Interviewer: What chemical problem does this site on Endonuclease V, from a Deltaproteobacteria bacterium, pose?

Designer: It mixes greasy side chains with charged ones and exposed loops, so a binder must cover hydrophobic surface without stranding polar groups. All structures and outcomes here are computed predictions, not measurements.

Interviewer: The target sequence is: MSVNIPIRRLERLKSLQKDLASKIIVRPLNIENGFIAGVDVSYNKDLGFCSVVVLRYPELEVINVYNAKRTVRFPYIPGFLSFREMPVVLKAFERVREDIFLIFCDGQGIAHPRGFGLASHIGVELNLPSIGCAKSRLVGEYSEPDSSRGSYSPLYYKDKVVGVVLRTRDGVSPVFVSIGNKIDIDSAVRYTLNCSRTRIPEPLRLAHHFVTEYRKRD

The starting design, a helical minibinder, is: MSDYERKLEEARRLLSKAERKLRRIEDGVDDDDYSQFKHMKRAYAFLKSFLEKLEKSSPSGSPRQEMRAELLLEAAMELSSMVNQFRRSR

Computed backbone of the complex, before any changes:
Amino acid sequence: MSVNIPIRRLERLKSLQKDLASKIIVRPLNIENGFIAGVDVSYNKDLGFCSVVVLRYPELEVINVYNAKRTVRFPYIPGFLSFREMPVVLKAFERVREDIFLIFCDGQGIAHPRGFGLASHIGVELNLPSIGCAKSRLVGEYSEPDSSRGSYSPLYYKDKVVGVVLRTRDGVSPVFVSIGNKIDIDSAVRYTLNCSRTRIPEPLRLAHHFVTEYRKRD
Amino acid sequence: MSDYERKLEEARRLLSKAERKLRRIEDGVDDDDYSQFKHMKRAYAFLKSFLEKLEKSSPSGSPRQEMRAELLLEAAMELSSMVNQFRRSR
């Protein structure tokens, strides 16, 4: 159960993350109707569970839930946790029948020390638009946004805007929104707001709910 | 203070903060979240050991030593984020 891994392997994985980050595409996304997904992973010991929840956009009605589980082989290493999650995430997405135009991921996109968080990893691997929406900051500096829904402040890291700190609900803690892949920040803000009935976008709230229920049935 | 030493100092600060948060929530972790909680504790132990190894090294200014300090700091930042999100996920 040790997380003991040679430091040289972590150096190689960091190099891989930088290479993969170079494949991120930034562009506007303007799809008004279609299918979106939320994805979340939960663990019981060395078994990883993933749920992909497909919703109709903009209605936010659940269309399907796709589950997968796998034994996790990659050790627990902060900064590299997407490598643990990717196998079960890919397995769950193989089952998805709908033509997804956007994925919401619980975590960061480019707002990451190497510009390649979980949301970017998923988006690049699947070649799909993706948004990272996290409950807390990983990197960067910001001013607190105003308290009203829709208010946001830029998140600056290494002299670049890497995301926004977005108020999705009046007077509630903001979320940290960053580009994953094939989207720009203005589009990511718009989709995040349109998908948020509470603090957390519905795709992510539902993905968390279903993966928790899935793990409990096992 | 060198960039190397600054990175180690910041990594120590982040790891100390994460440990305190993990201790505060340990008695209240419900069964649904216990596996993730244990993952974070194990990650903390690994990164603490990594920090201690680097602290024993004399600063040399080598690119490899600097790369390892940067890797440790980045990993400590991610652990801190994981711990913060865990506490507020409900």

Is predicted binding worse or better with H39D, in the binder's second helix?

Designer: Better. Aspartate keeps histidine's contact with target Y76 and adds a salt bridge to target R84, which probably explains the gain. This mutant becomes the working design.

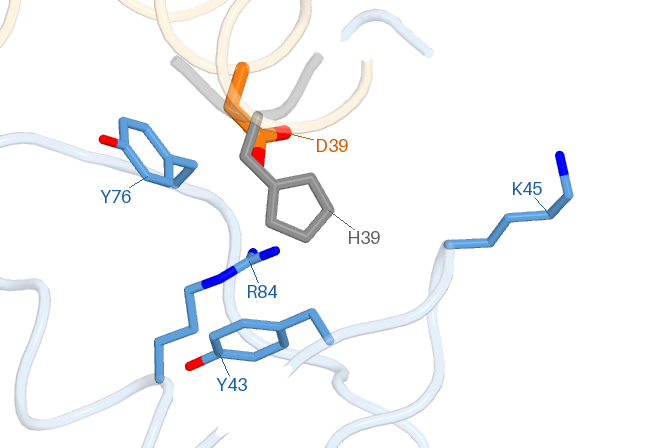
H39D near target Y76 and R84, with the old side chain gray, the new one orange and target residues blue. Here and below, any dashes link polar atoms that lie close in one sampled model; the description keeps to bonds found in a majority of the models.

Interviewer: Does R42N/E78S make a better or a worse binder?

Designer: A better one, by prediction, so both mutations stay. Asparagine gives up arginine's hydrogen bond to the backbone of target M1. In the third helix, serine still meets target P78 but loses glutamate's contacts with target G79 and L138. These losses don't explain the improvement.

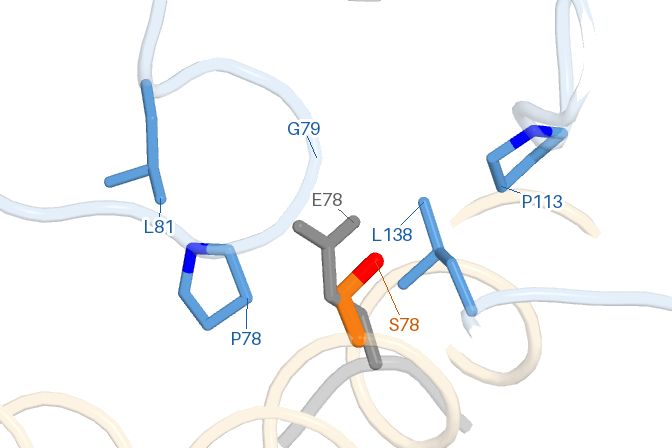
E78S near target P78, G79 and L138.

Interviewer: Is D39E/R64E/A75P/Q85N likely to harm binding?

Designer: Yes, severely in the prediction, so it is dropped. The salt bridges from positions 39 and 64 to target R84 and E11 vanish, the binder shifts, and its bridges to target K14 break. Proline may also distort the third helix, but no single mutation can be blamed.

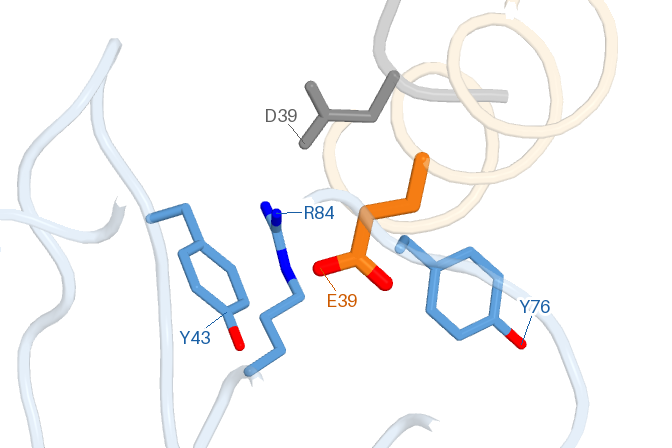
D39E near target Y43, Y76 and R84.

Interviewer: Would you expect E74F/L79T to destabilise the complex?

Designer: Yes, greatly; the prediction cannot even place the binder reliably. In the working design, which stands, E74 bridges target K14 and R114, and L79 rests against target P78. Phenylalanine cannot pair with those charges, and threonine offers less greasy surface.

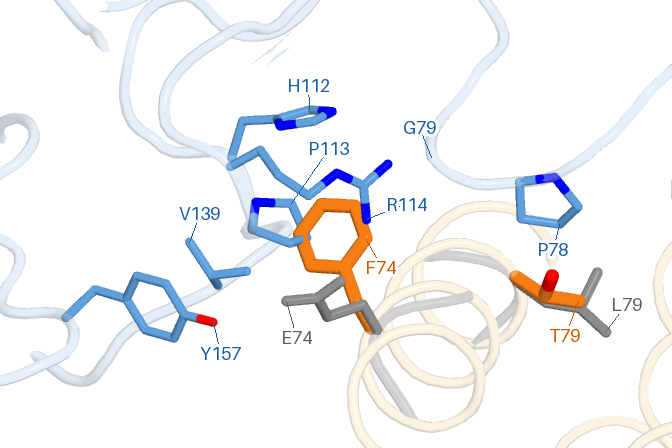
E74F/L79T laid onto the earlier design's pose, near target P78, P113 and R114.

Interviewer: With D39N/F46Y/F50Y/R64M, should we expect improvement?

Designer: No, expect a decline, so we leave these out. Neutral residues at 39 and 64 forfeit the salt bridges to target R84 and E11. The tyrosines also pull back from target I5, I7, L10 and I77, perhaps because hydroxyls suit that greasy patch poorly.

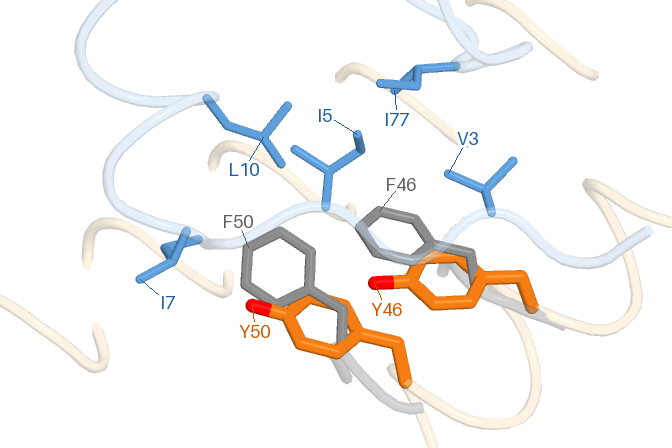
F46Y/F50Y near target V3, I5, I7, L10 and I77.

Interviewer: Is modelled binding worse or better with N42M?

Designer: Worse, so asparagine stays. It only grazes target M1 and V3, whereas methionine lies against target P75 and Y76. Meanwhile binder S81 loses its hydrogen bond to the backbone of target R137, so the new contact may cost some fit elsewhere.

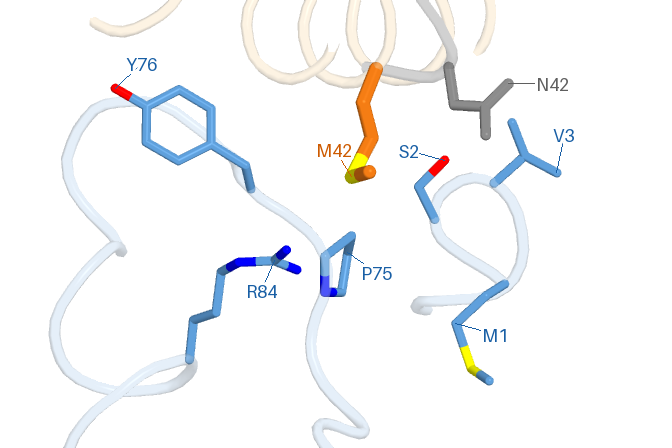
N42M near target M1, V3, P75 and Y76.

Interviewer: Does L71H give a better or a worse binder?

Designer: A worse one, as predicted, and it is set aside. Leucine sits against target L10, K14 and F80. Histidine hydrogen-bonds to target E11 and K14 but leaves F80, and the binder shifts, separating its F46 and F50 from target L10 and I7. This spot seems to prefer a nonpolar side chain.

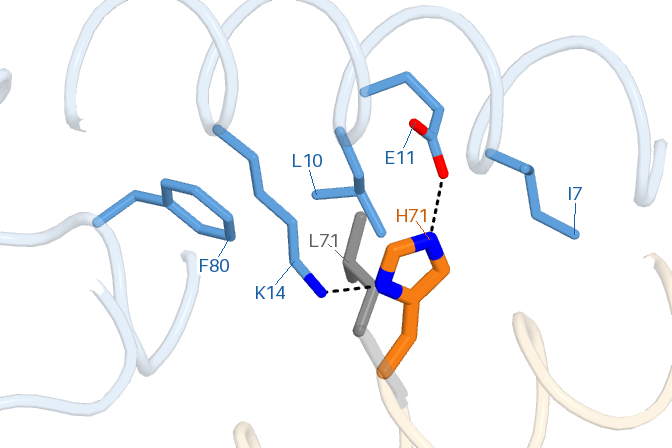
L71H near target L10, E11, K14 and F80.

Interviewer: Is Q36E/M67E/Q85D/S89R likely to be harmful?

Designer: No, it is predicted to help, and all four carry forward. Binder E36 and R89, at previously idle positions, hydrogen-bond to target S136. D85 reaches target F176 and engages R137 through both charge and backbone. Anchoring that loop plausibly outweighs placing E67 near target E11 and R89 near target R199, and losing salt bridges that include the one from binder D39.

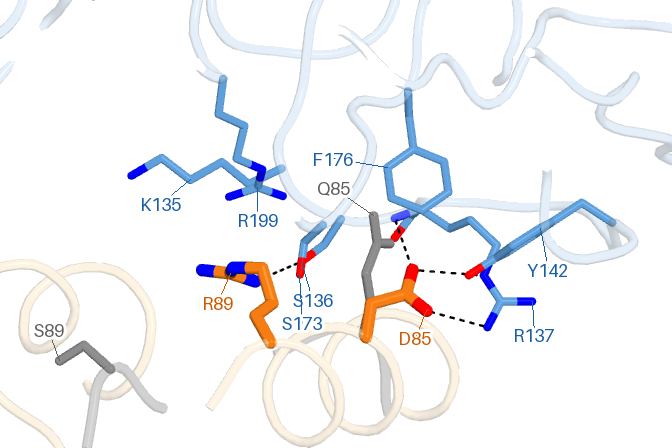
Q85D/S89R near target K135, S136, R137 and F176, with the old binder laid onto the new pose.

Interviewer: Would you expect A75S/S81N to destabilise the complex?

Designer: No, it is likely stabilised, and this becomes the working design. Position 75 just brushes target P78 either way. Asparagine keeps serine's contact with target R137 and adds a hydrogen bond to the backbone of target L138, a plausible but unisolated source of the gain.

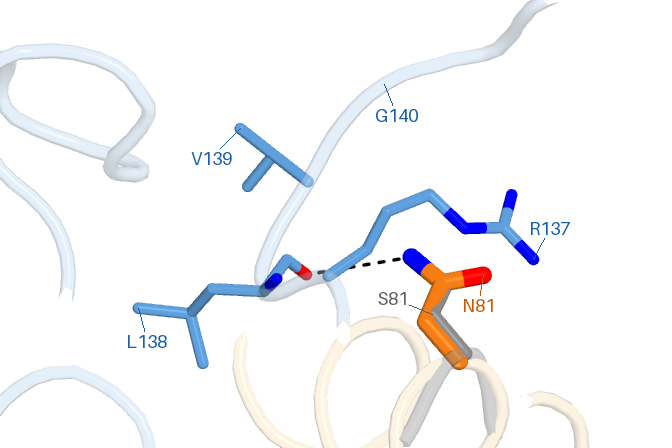
S81N near target R137 and L138.

Interviewer: If we introduce F50M/R68H, should the binder improve?

Designer: No, expect no meaningful change, so neither is adopted. Methionine covers target I7 as phenylalanine does. Histidine also touches I7 but loses arginine's salt bridge to target E11, a loss that new contacts elsewhere may offset.

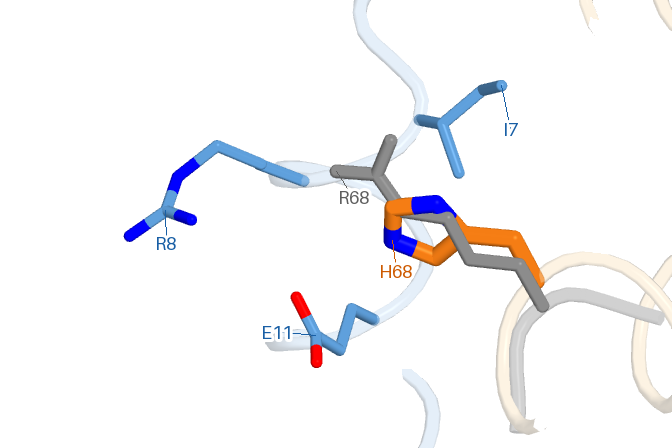
R68H near target I7, R8 and E11.

Interviewer: Is predicted binding worse or better with F46Y/E74P/M82N?

Designer: Worse, and the working design stands. Tyrosine keeps its hydrophobic contacts here and hydrogen-bonds to the backbone of target I5. But proline removes the bridges to target K14 and R114 and may bend the helix, while asparagine trades methionine's packing against target Y76 and P78 for a hydrogen bond to Y76. The binder also shifts.

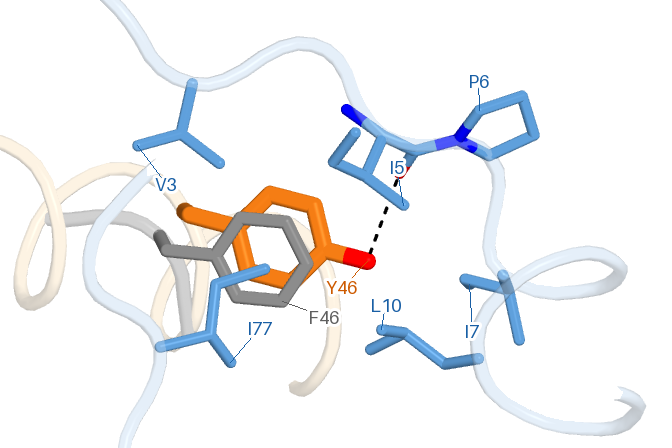
F46Y near target I5, L10 and I77.

Interviewer: Does R68H alone make a better or a worse binder?

Designer: Neither; it is predicted to stay comparable, and arginine remains. Histidine preserves the contacts with target I7 and E11, replacing the salt bridge with a hydrogen bond. A positive charge seems optional here.

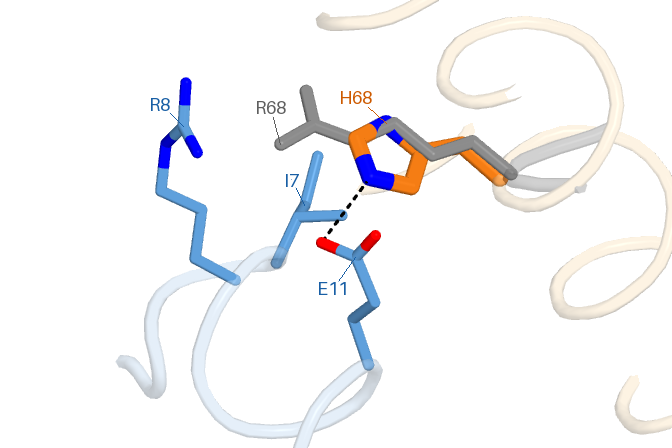
R68H near target I7, R8 and E11.

Interviewer: Is I25L/A43G/L71I likely to harm binding?

Designer: No, it is likely beneficial, and all three are kept. Position 25, in the first helix, has no lasting target contact, and glycine withdraws from target Y76 and P78. Isoleucine retains leucine's contacts with target L10 and F80 while adding E11 and K14. Binder F46, F50 and E74 gain contacts too, suggesting closer seating overall.

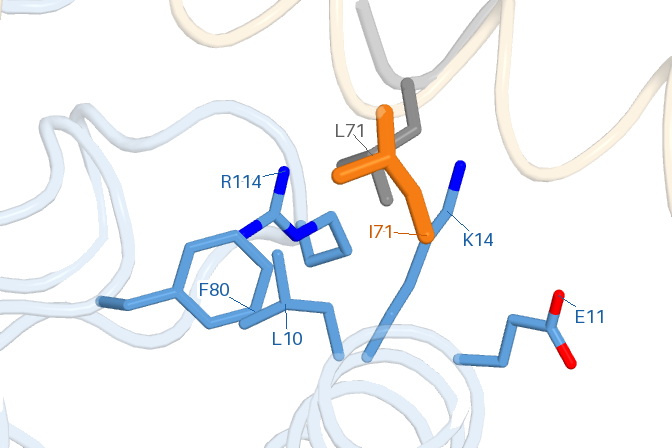
L71I near target L10, E11, K14 and F80.

Interviewer: Would you expect N42F/E70D/S78M/R88W to destabilise the complex?

Designer: Yes, the predicted drop is large, so it is rejected. Phenylalanine reaches target M1, and position 70 stays marginal. Methionine touches more of the target but sacrifices serine's hydrogen bond to the L138 backbone. Tryptophan loses arginine's bond to target Y142, and binder R89 releases target K135. Added bulk apparently cannot replace those polar links.

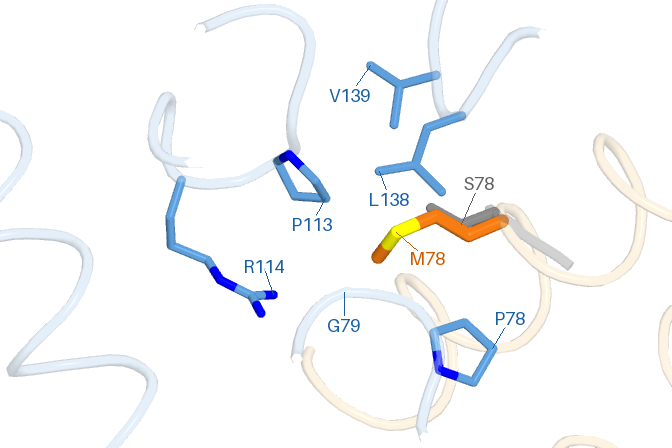
S78M near target P78, G79, P113 and L138.

Interviewer: With D39A/F50D/E74K/R89M, should we expect improvement?

Designer: No, expect a steep decline, with no dependable binding arrangement; we keep the working design. Lysine would face target K14 and R114, aspartate would put charge against target I7 and L10, and methionine cannot reproduce arginine's hydrogen bonds to target K135 and S136. Any of these could contribute.

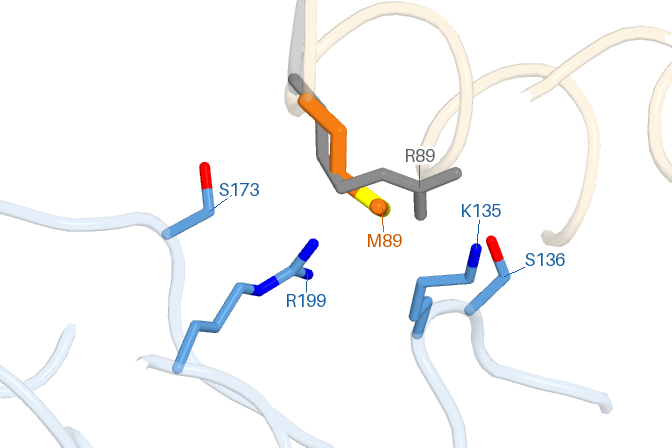
R89M laid onto the earlier design's pose, near target K135, S136 and R199.

Interviewer: Is modelled binding worse or better with S35D?

Designer: Neither, so serine stays. It has no persistent target contact, and aspartate only skims target S42. Binder D33 gains a salt bridge to target K135 without evident benefit.

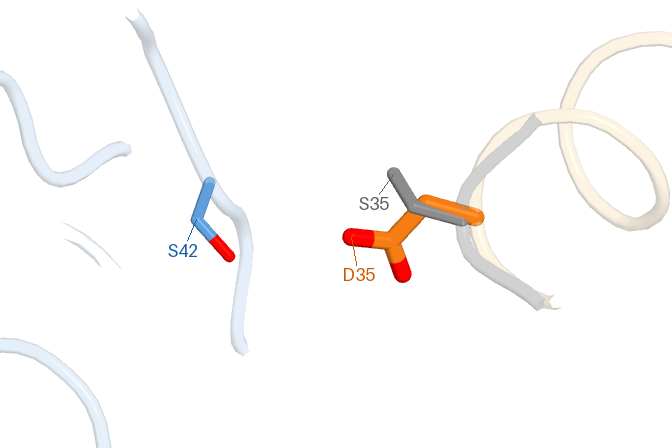
S35D near target S42.

Interviewer: Which design comes out best overall?

Designer: The one completed by I25L/A43G/L71I, predicted to bind far better than the start, with a confidently modelled interface. Its sequence is: MSDYERKLEEARRLLSKAERKLRRLEDGVDDDDYSEFKDMKNGYAFLKSFLEKLEKSSPSGSPRQEERAEILLESAMSLSNMVNDFRRRR

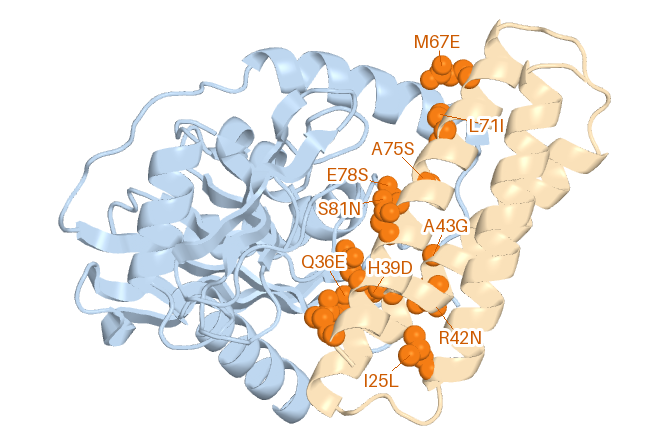
The final complex, with the target pale blue, the binder pale orange and side chains that differ from the start as orange spheres.

Interviewer: What does this target want from a binder?

Designer: The predictions favor hydrophobic side chains at binder positions 46, 50 and 71 over target I5, I7, L10, I77 and F80, and at 79 and 82 against target P78. They favor glutamate at 74, between target K14 and R114, and arginine at 64 facing target E11. Along the target loop from K135 to L138, they favor hydrogen-bonding partners: E36, S78, N81, D85 and R89. Aspartate suits 39, although its salt bridge does not persist, while 35 and 68 tolerate the swaps tried.

They disfavor histidine at 71 and methionine at 42. On weaker evidence from combined mutations, they also disfavor proline in the third helix, losing the acid at 74, charge at 50 and bulk at 78.